Side-chain substitutions in an antibody Fv against a Xanthobacter DUF982 protein

The surface covered by this antibody Fv, on a DUF982 domain-containing protein from Xanthobacter, consisted of short strands, their adjoining loops and neighbouring helical residues. It offered a tryptophan to pack against, accessible backbone groups and several charged side chains.

Target sequence: MARHWQTPLSRQIWLPDGSTLSTLADCGRVLLRRFAAGQGGAELDAAFQALIGAAEACRPEDVAFAERKVRLFFRTRALL

Starting design: VH: QVQLQESGPGLVKPSETLSLTCTVSGFSVSDAEVHWVRQAPGKGLEWLGVINEDGDTNYNTPFTSRLTISVDTSKNQFSLKLSSVTAADTAVYYCARQHIFEDDHWGQGTLVTVSS VL: EIVLTQSPDFQSVTPKEKVTITCRASQSVTSKLHWYQQKPDQSPKLLIKHATNLASGIPSRFSGSGSGTDFTLTINSLEAEDAATYYCQQTDKAPYTFGQGTKLEIK

The two are predicted to dock like this:
């Protein structure tokens, strides 16, 4: 099953440093670059799995679910 | 059809506050990000700031102390206020709806001249 | 802040020639680089979104390429109505800066 990482978010996510996340790929990139090597825990795993699921299914509800998981993770890390 | 229209006074005195309104139609103010951009006569485009669907704002660095972008959902309007203006703030001011995958929509612009 | 530097600043061009305009970003903007056309006394008009995607209603003689830091707008077979000023803008990281502009005139 193809993964459609360029699938747009329903709303952009603004990070405090001014970075603008517009696609599932953008979210995945931030998670991989900023939280690798033991920084993430179960919440990071949940966010990343939700992103993969949305990239595979491309349904609006899966994108919304992934967005909620990513926003929640960022809030717990004081990025939102 | 999405439309945006800037309005406000054409002349503002130095040290006063420039105040503009962007009236929109064809979309709800709660459903889009709206940007403000200006262009001094004969100069390039300068991004001023943006307001998102939640009412959060981002401003260009030189303007963080002087610029306020806001929304009035009951009037379907966005507002720009720029305090303590000087002649350097003379420009055409645009509001625009920009989206990552949809076409842009821009107002026609309004000239504001700062002069004694 | 991300600085976009366009080249050239000005170019006088014969109709039907190929024109290239470059935009260089001071750091990667991924593919979040957009091209605008602005004619005198008009609002900017989106030409290319996300580096390569032609906006609705824009003629196919316009194309965009690049990613990261180096981007190009190409006009294949310039027409008289293409005389305008062209701007790049990035939206990868606020502030969403514009390039300084490239003015094209017809010989």
């Amino acid at each position: 099953m193809a993964r459609h990482w360029q699938t747009p978010l329903s709303r952009q996510i603004w990070l405090p440093d001014g970075s603008t996340l517009s696609t599932l790929a953008d979210c995945g990139r931030v998670l991989l670059r900023r939280f690798a090597a033991g920084q993430g825990g179960a919440e990071l795993d949940a966010a990343f799995q939700a992103l993969i699921g949305a990239a595979e299914a491309c349904r609006p509800e899966d994108v919304a679910f992934a967005e909620r998981k990513v926003r929640l993770f960022f809030r717990t890390r004081a990025l939102l | 059809q999405v439309q945006l229209q800037e309005s406000g006074p054409g002349l503002v005195k130095p040290s006063e506050t420039l105040s503009l309104t962007c009236t929109v139609s064809g979309f709800s103010v709660s459903d889009a990000e709206v940007h403000w951009v200006r262009q001094a006569p004969g100069k390039g485009l300068e991004w001023l700031g943006v307001i998102n669907e939640d009412g959060d704002t981002n401003y260009n660095t030189p303007f963080t102390s002087r610029l306020t972008i806001s929304v009035d959902t009951s009037k379907n309007q966005f507002s720009l206020k720029l305090s303590s203006v000087t002649a350097a703030d003379t420009a055409v001011y645009y509001c625009a709806r920009q989206h990552i995958f949809e076409d842009d929509h821009w107002g026609q612009g309004t000239l504001v001249t700062v002069s004694s | 802040e991300i600085v976009l530097t366009q080249s050239p600043d000005f170019q006088s061009v014969t109709p039907k020639e190929k024109v290239t305009i470059t935009c260089r970003a001071s750091q990667s903007v991924t593919s979040k680089l957009h091209w605008y056309q602005q004619k005198p006394d008009q609002s900017p008009k989106l030409l290319i979104k996300h580096a390569t995607n032609l906006a609705s209603g824009i003629p196919s003689r316009f194309s965009g390429s690049g990613s990261g830091t180096d981007f190009t707008l190409t006009i294949n077979s310039l027409e008289a109505e293409d005389a305008a000023t062209y701007y790049c803008q990035q939206t990868d990281k606020a502030p969403y800066t514009f390039g300084q502009g490239t003015k094209l005139e017809i010989k």

All structures and outcomes were computed, so each change in binding is a prediction rather than a measurement. Binder residues are labelled VH or VL and numbered sequentially along each chain, not by an antibody scheme.

In the starting model, VH Glu33 hydrogen-bonded to target Gln12 and Trp14, while CDR-H2 gathered around that tryptophan and reached target Arg11. CDR-L3 paired its backbone with target Gly18 and Thr20. Each step was compared with the reference, the best design up to that point.

1. Changing VH valine 50 to phenylalanine and VH asparagine 58 to methionine gave a predicted loss. Both original CDR-H2 residues had rested against target Trp14. Larger side chains may have crowded the ring, but the variant could not be placed reliably, and neither substitution could be blamed alone.

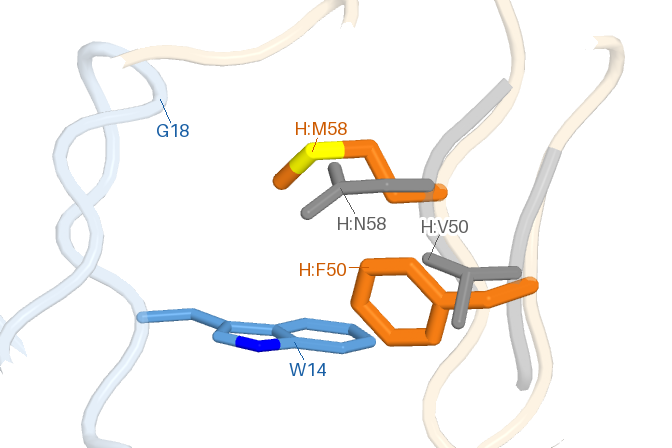
VH valine 50 to phenylalanine and asparagine 58 to methionine, overlaid on the reference pose near target Trp14 and Gly18, with old side chains gray, new ones orange and target residues blue. These views use one predicted model apiece and draw its polar contacts as dashes; only those that persist from model to model count as bonds in the text.

2. VH aspartate 54 to glutamate, paired with VH phenylalanine 101 to tyrosine, brought a predicted loss. The aspartate had formed a salt bridge with target Arg11, and the phenylalanine, in CDR-H3, had lain against target Pro8. Both changes were conservative, and the modelled complex was too uncertain to explain the result.

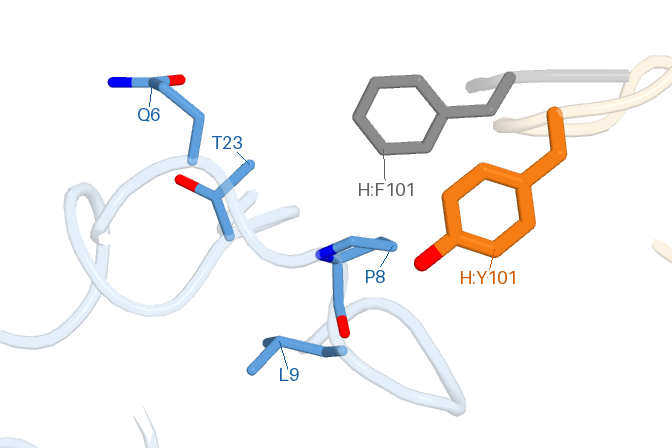
VH phenylalanine 101 to tyrosine, overlaid on the reference pose near target Pro8 and Leu9.

3. With VH asparagine 52 to aspartate and VH asparagine 58 to tyrosine, the outcome was a predicted loss. Both amides had flanked target Trp14. Added charge or bulk beside the indole may have been unfavourable, although no dependable pose emerged.

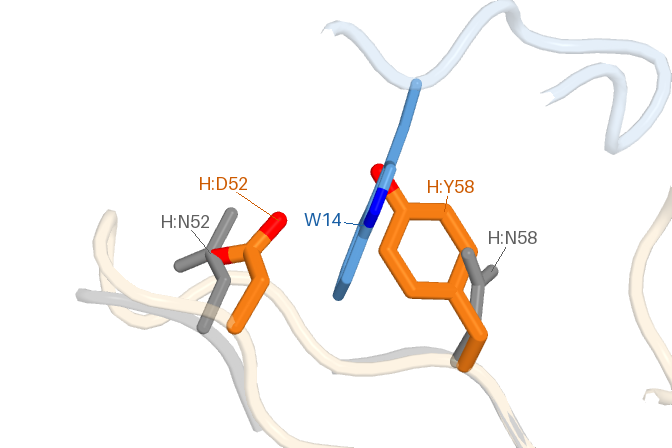
VH asparagine 52 to aspartate and asparagine 58 to tyrosine, overlaid on the reference pose beside target Trp14.

4. The single substitution of VL aspartate 92 to tyrosine produced a predicted loss. This CDR-L3 position had made a backbone-to-backbone hydrogen bond with target Thr20, which tyrosine could in principle retain. Without a trustworthy pose, the cause remained open.

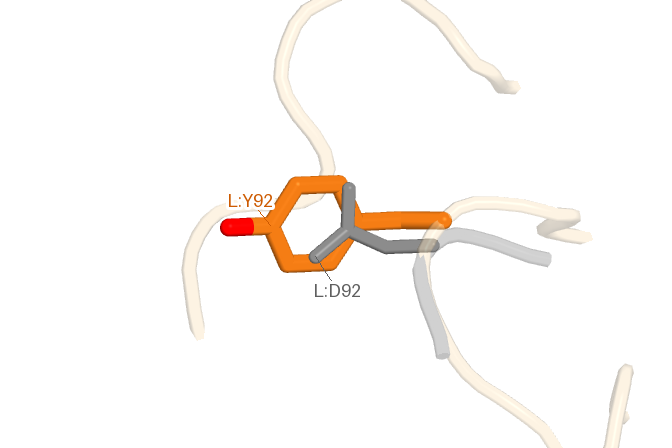
VL aspartate 92 to tyrosine, with no target residue near enough to be drawn.

5. VH asparagine 52 to tryptophan led to a predicted loss. The compact asparagine had fitted against target Trp14, where there was perhaps too little room for a second indole. The variant's own contacts could not be established.

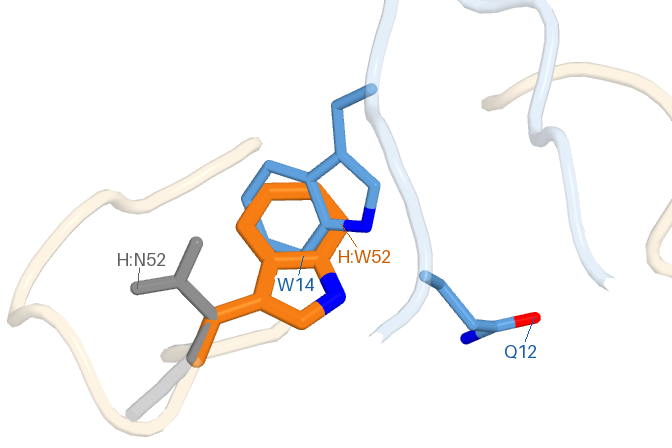
VH asparagine 52 to tryptophan, overlaid on the reference pose near target Gln12 and Trp14.

6. Changing VH phenylalanine 101 to arginine gave a large predicted gain. Arginine preserved the packing against target Pro8 and added a hydrogen bond to the backbone of target Leu9, while VL Tyr96 gained contact with target Thr20. The target loop probably suited a side chain that could both pack and donate hydrogen bonds. This variant became the reference.

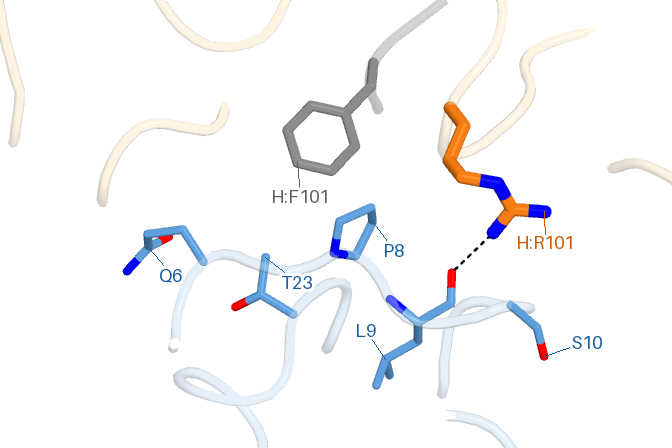
VH phenylalanine 101 to arginine, beside target Pro8, Leu9 and Ser10.

7. VH asparagine 58 to phenylalanine left predicted binding essentially unchanged. The ring met target Gly18 as well as Trp14, and CDR-L3 gained hydrogen bonds to target Thr20. Lost contacts, including that between VH Asp56 and target Trp14, may have offset these. The reference was retained.

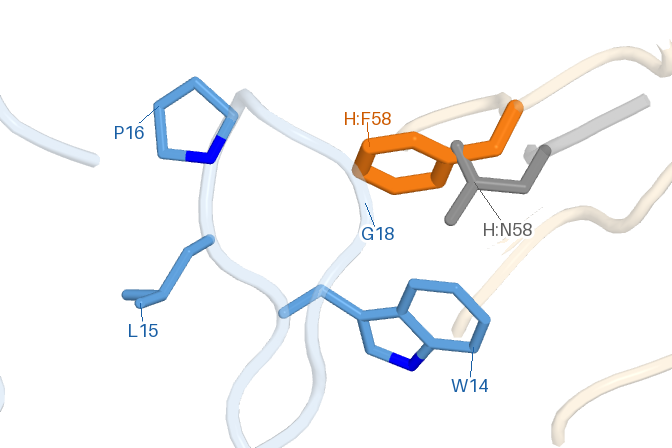
VH asparagine 58 to phenylalanine, near target Trp14, Leu15, Pro16 and Gly18.

8. VH isoleucine 100 to threonine resulted in a predicted loss. In the reference, this CDR-H3 isoleucine touched target Pro8, Leu9, Arg11, Gln12 and Ser22, whereas threonine reached only Gln12. The smaller, more polar side chain apparently left the site underfilled.

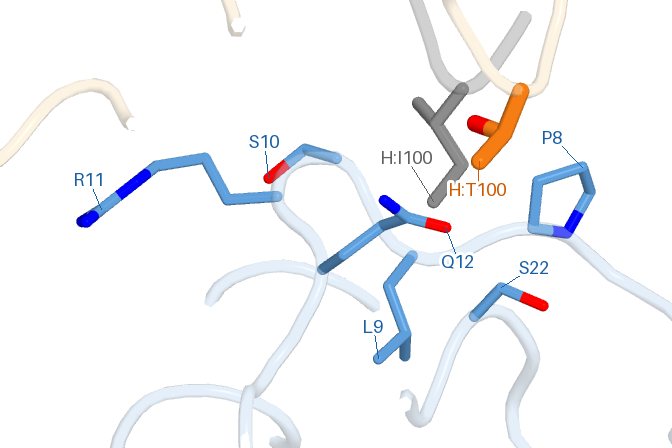
VH isoleucine 100 to threonine, among target residues Pro8 to Gln12 and Ser22.

9. Combining VH asparagine 58 to phenylalanine with VL threonine 30 to tyrosine yielded a predicted gain. The phenylalanine lay against target Trp14, Pro16 and Gly18. In CDR-L1, tyrosine packed against target Arg29, a helical residue that threonine had only grazed. Since the phenylalanine alone had been neutral, the gain probably came from the tyrosine or from the pairing. Both were carried forward.

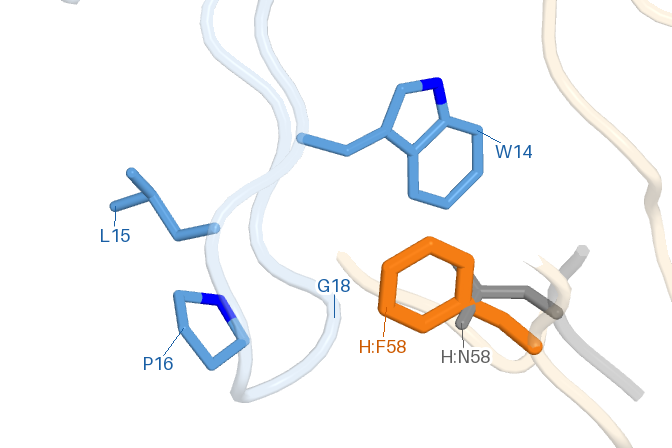
VH asparagine 58 to phenylalanine, with target Trp14, Pro16 and Gly18.

10. VH glutamate 33 to methionine, together with VH histidine 99 to phenylalanine, caused a large predicted loss. Methionine could not reproduce the CDR-H1 glutamate's hydrogen bonds to target Gln12 and Trp14, which offered a plausible explanation. The histidine had made no consistent target contact, but its replacement may also have mattered, and the variant's pose was unresolved.

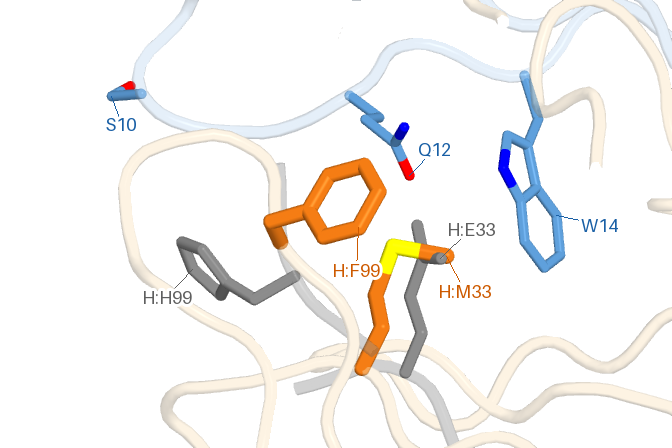
VH glutamate 33 to methionine and histidine 99 to phenylalanine, near target Ser10, Gln12 and Trp14.

11. VL tyrosine 30 to glutamate and VL aspartate 92 to histidine amounted to a predicted loss. Glutamate exchanged aromatic packing for a salt bridge with target Arg29, but also approached target Asp26, where repulsion may have outweighed the benefit. Histidine kept the backbone bonds to target Thr20, while VL Lys93 lost a salt bridge with target Asp17.

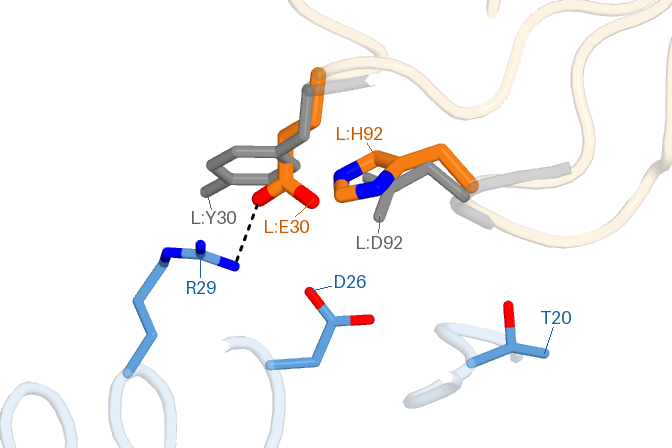
VL tyrosine 30 to glutamate and aspartate 92 to histidine, with target Thr20, Asp26 and Arg29.

12. After VH glutamate 53 to tyrosine and VL lysine 32 to serine, a large loss was predicted. The tyrosine added hydrogen bonds to target Arg71 and the backbone of target Gln12. Serine, however, gave up the lysine's salt bridge with target Asp26 and its bond to the backbone of target Thr20. The salt bridge between VH Asp54 and target Arg11 also disappeared, so both chains may have contributed.

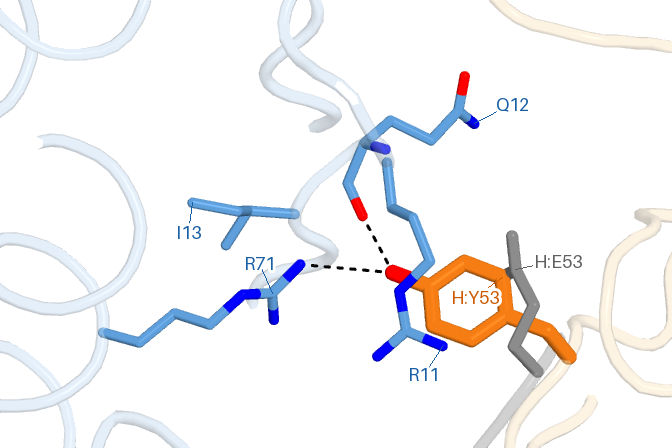
VH glutamate 53 to tyrosine, near target Arg11, Gln12 and Arg71.

13. VH aspartate 54 to tryptophan with VH phenylalanine 58 to tryptophan gave a predicted loss. VH Trp54 merely brushed target Arg71 and forfeited the salt bridge to target Arg11, which paired with VH Asp31 instead. VH Trp58 still met target Trp14 and Gly18 but missed Pro16. The extra aromatic surface thus seemed to add little packing.

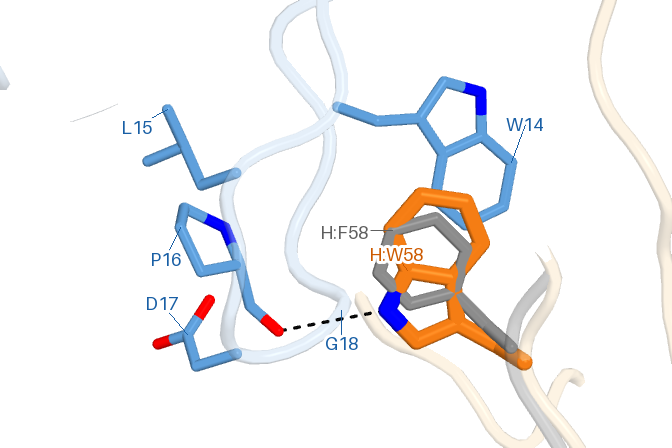
VH phenylalanine 58 to tryptophan, alongside target residues Trp14 to Gly18.

14. Lengthening VH valine 50 to leucine brought a predicted loss. Despite its size, leucine made only marginal contact with target Trp14, and VH Glu33 ceased to pack against target Gln12. Shape appeared to matter here more than hydrophobicity.

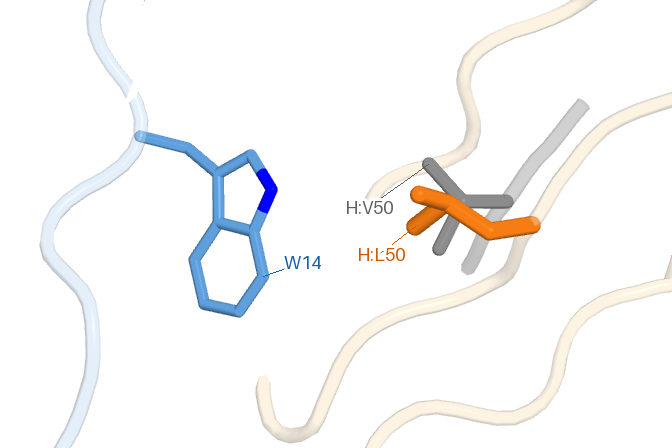
VH valine 50 to leucine, beside target Trp14.

15. VL aspartate 92 to serine and VL tyrosine 96 to leucine together produced a predicted gain. Serine maintained the backbone bonds to target Thr20. Leucine lost the tyrosine's hydrogen bond to target Gln12 and its contact with Thr20, but stayed against Trp14. VH His35 now touched that tryptophan too, and VL Lys32 gained a hydrogen bond to target Thr20. The smaller residues may have let their neighbours settle closer, though their effects were not separated. Both entered the reference.

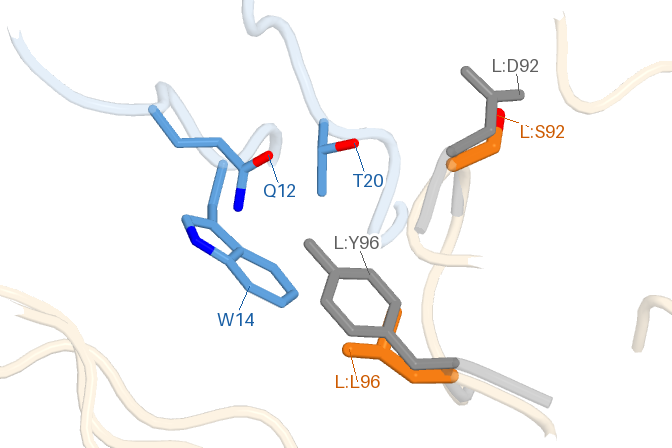
VL aspartate 92 to serine and tyrosine 96 to leucine, with target Gln12, Trp14 and Thr20.

16. VL serine 92 to arginine made no appreciable difference to predicted binding, and serine was kept. The bonds to target Thr20 persisted, as expected of main-chain contacts. The position seemed tolerant, although the earlier result with tyrosine suggested limits.

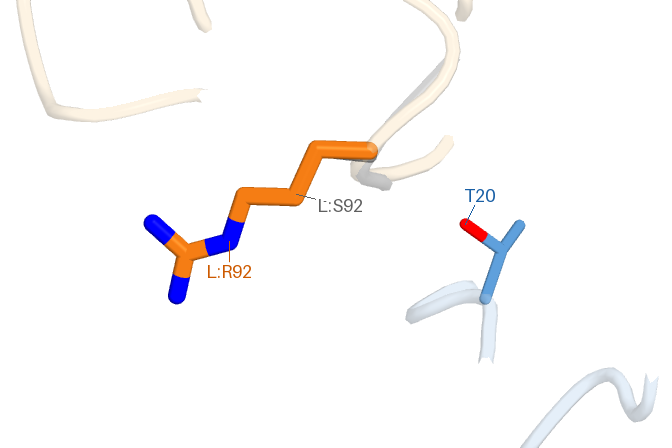
VL serine 92 to arginine, beside target Thr20.

17. Pairing VH histidine 35 to threonine with VL lysine 32 to tyrosine led to a predicted loss. Threonine did not sustain the contact with target Trp14. Tyrosine packed against target Ser22 and Asp26 and hydrogen-bonded to Thr23 and Asp26, but lacked the lysine's salt bridge and its bonds to target Thr20. VH Glu33 and Ile100 also lost contacts, and either substitution could have been responsible.

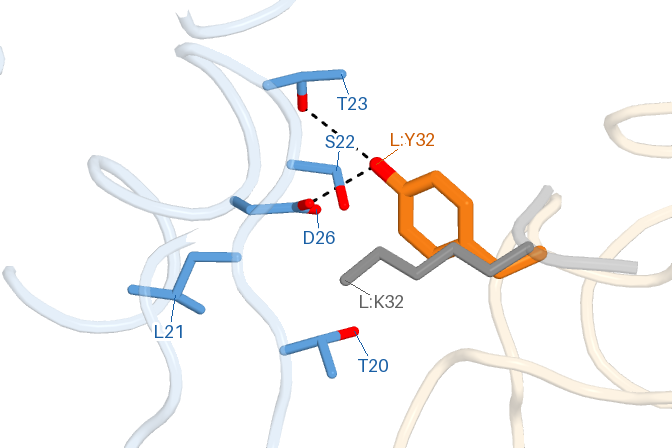
VL lysine 32 to tyrosine, near target Thr20, Ser22, Thr23 and Asp26.

The highest-ranked design was that of step 15, with a large predicted gain over the start. It carried VH Phe58 and Arg101 together with VL Tyr30, Ser92 and Leu96, and its interface was modelled with confidence.

Final design: VH: QVQLQESGPGLVKPSETLSLTCTVSGFSVSDAEVHWVRQAPGKGLEWLGVINEDGDTFYNTPFTSRLTISVDTSKNQFSLKLSSVTAADTAVYYCARQHIREDDHWGQGTLVTVSS VL: EIVLTQSPDFQSVTPKEKVTITCRASQSVYSKLHWYQQKPDQSPKLLIKHATNLASGIPSRFSGSGSGTDFTLTINSLEAEDAATYYCQQTSKAPLTFGQGTKLEIK

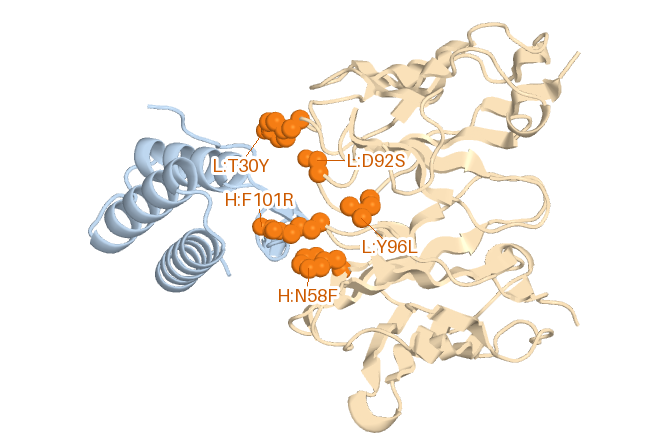
The final complex, with the target pale blue, the binder pale orange and side chains differing from the start shown as orange spheres.

Overall, the predictions favoured a close-fitting enclosure for target Trp14, formed by VH His35, Val50, Asn52 and Phe58 and VL Leu96, with VH Glu33 supplying hydrogen bonds. Along the target loop from Pro8 to Gln12, they favoured hydrophobic isoleucine at VH 100 and, most clearly, arginine at VH 101 to reach the backbone. Charged target residues were best met by VH Asp54 at Arg11 and Arg71, VL Lys32 at Asp26 and the ring of VL Tyr30 at Arg29, although these preferences rested on paired substitutions. CDR-L3 held target Gly18 and Thr20 through its backbone, with serine or arginine acceptable at VL 92. The predictions argued against extra bulk at VH 50 or 52, tyrosine at VL 92, an acidic side chain near target Asp26, and giving up the charged contacts of VH Glu33, VH Asp54 or VL Lys32.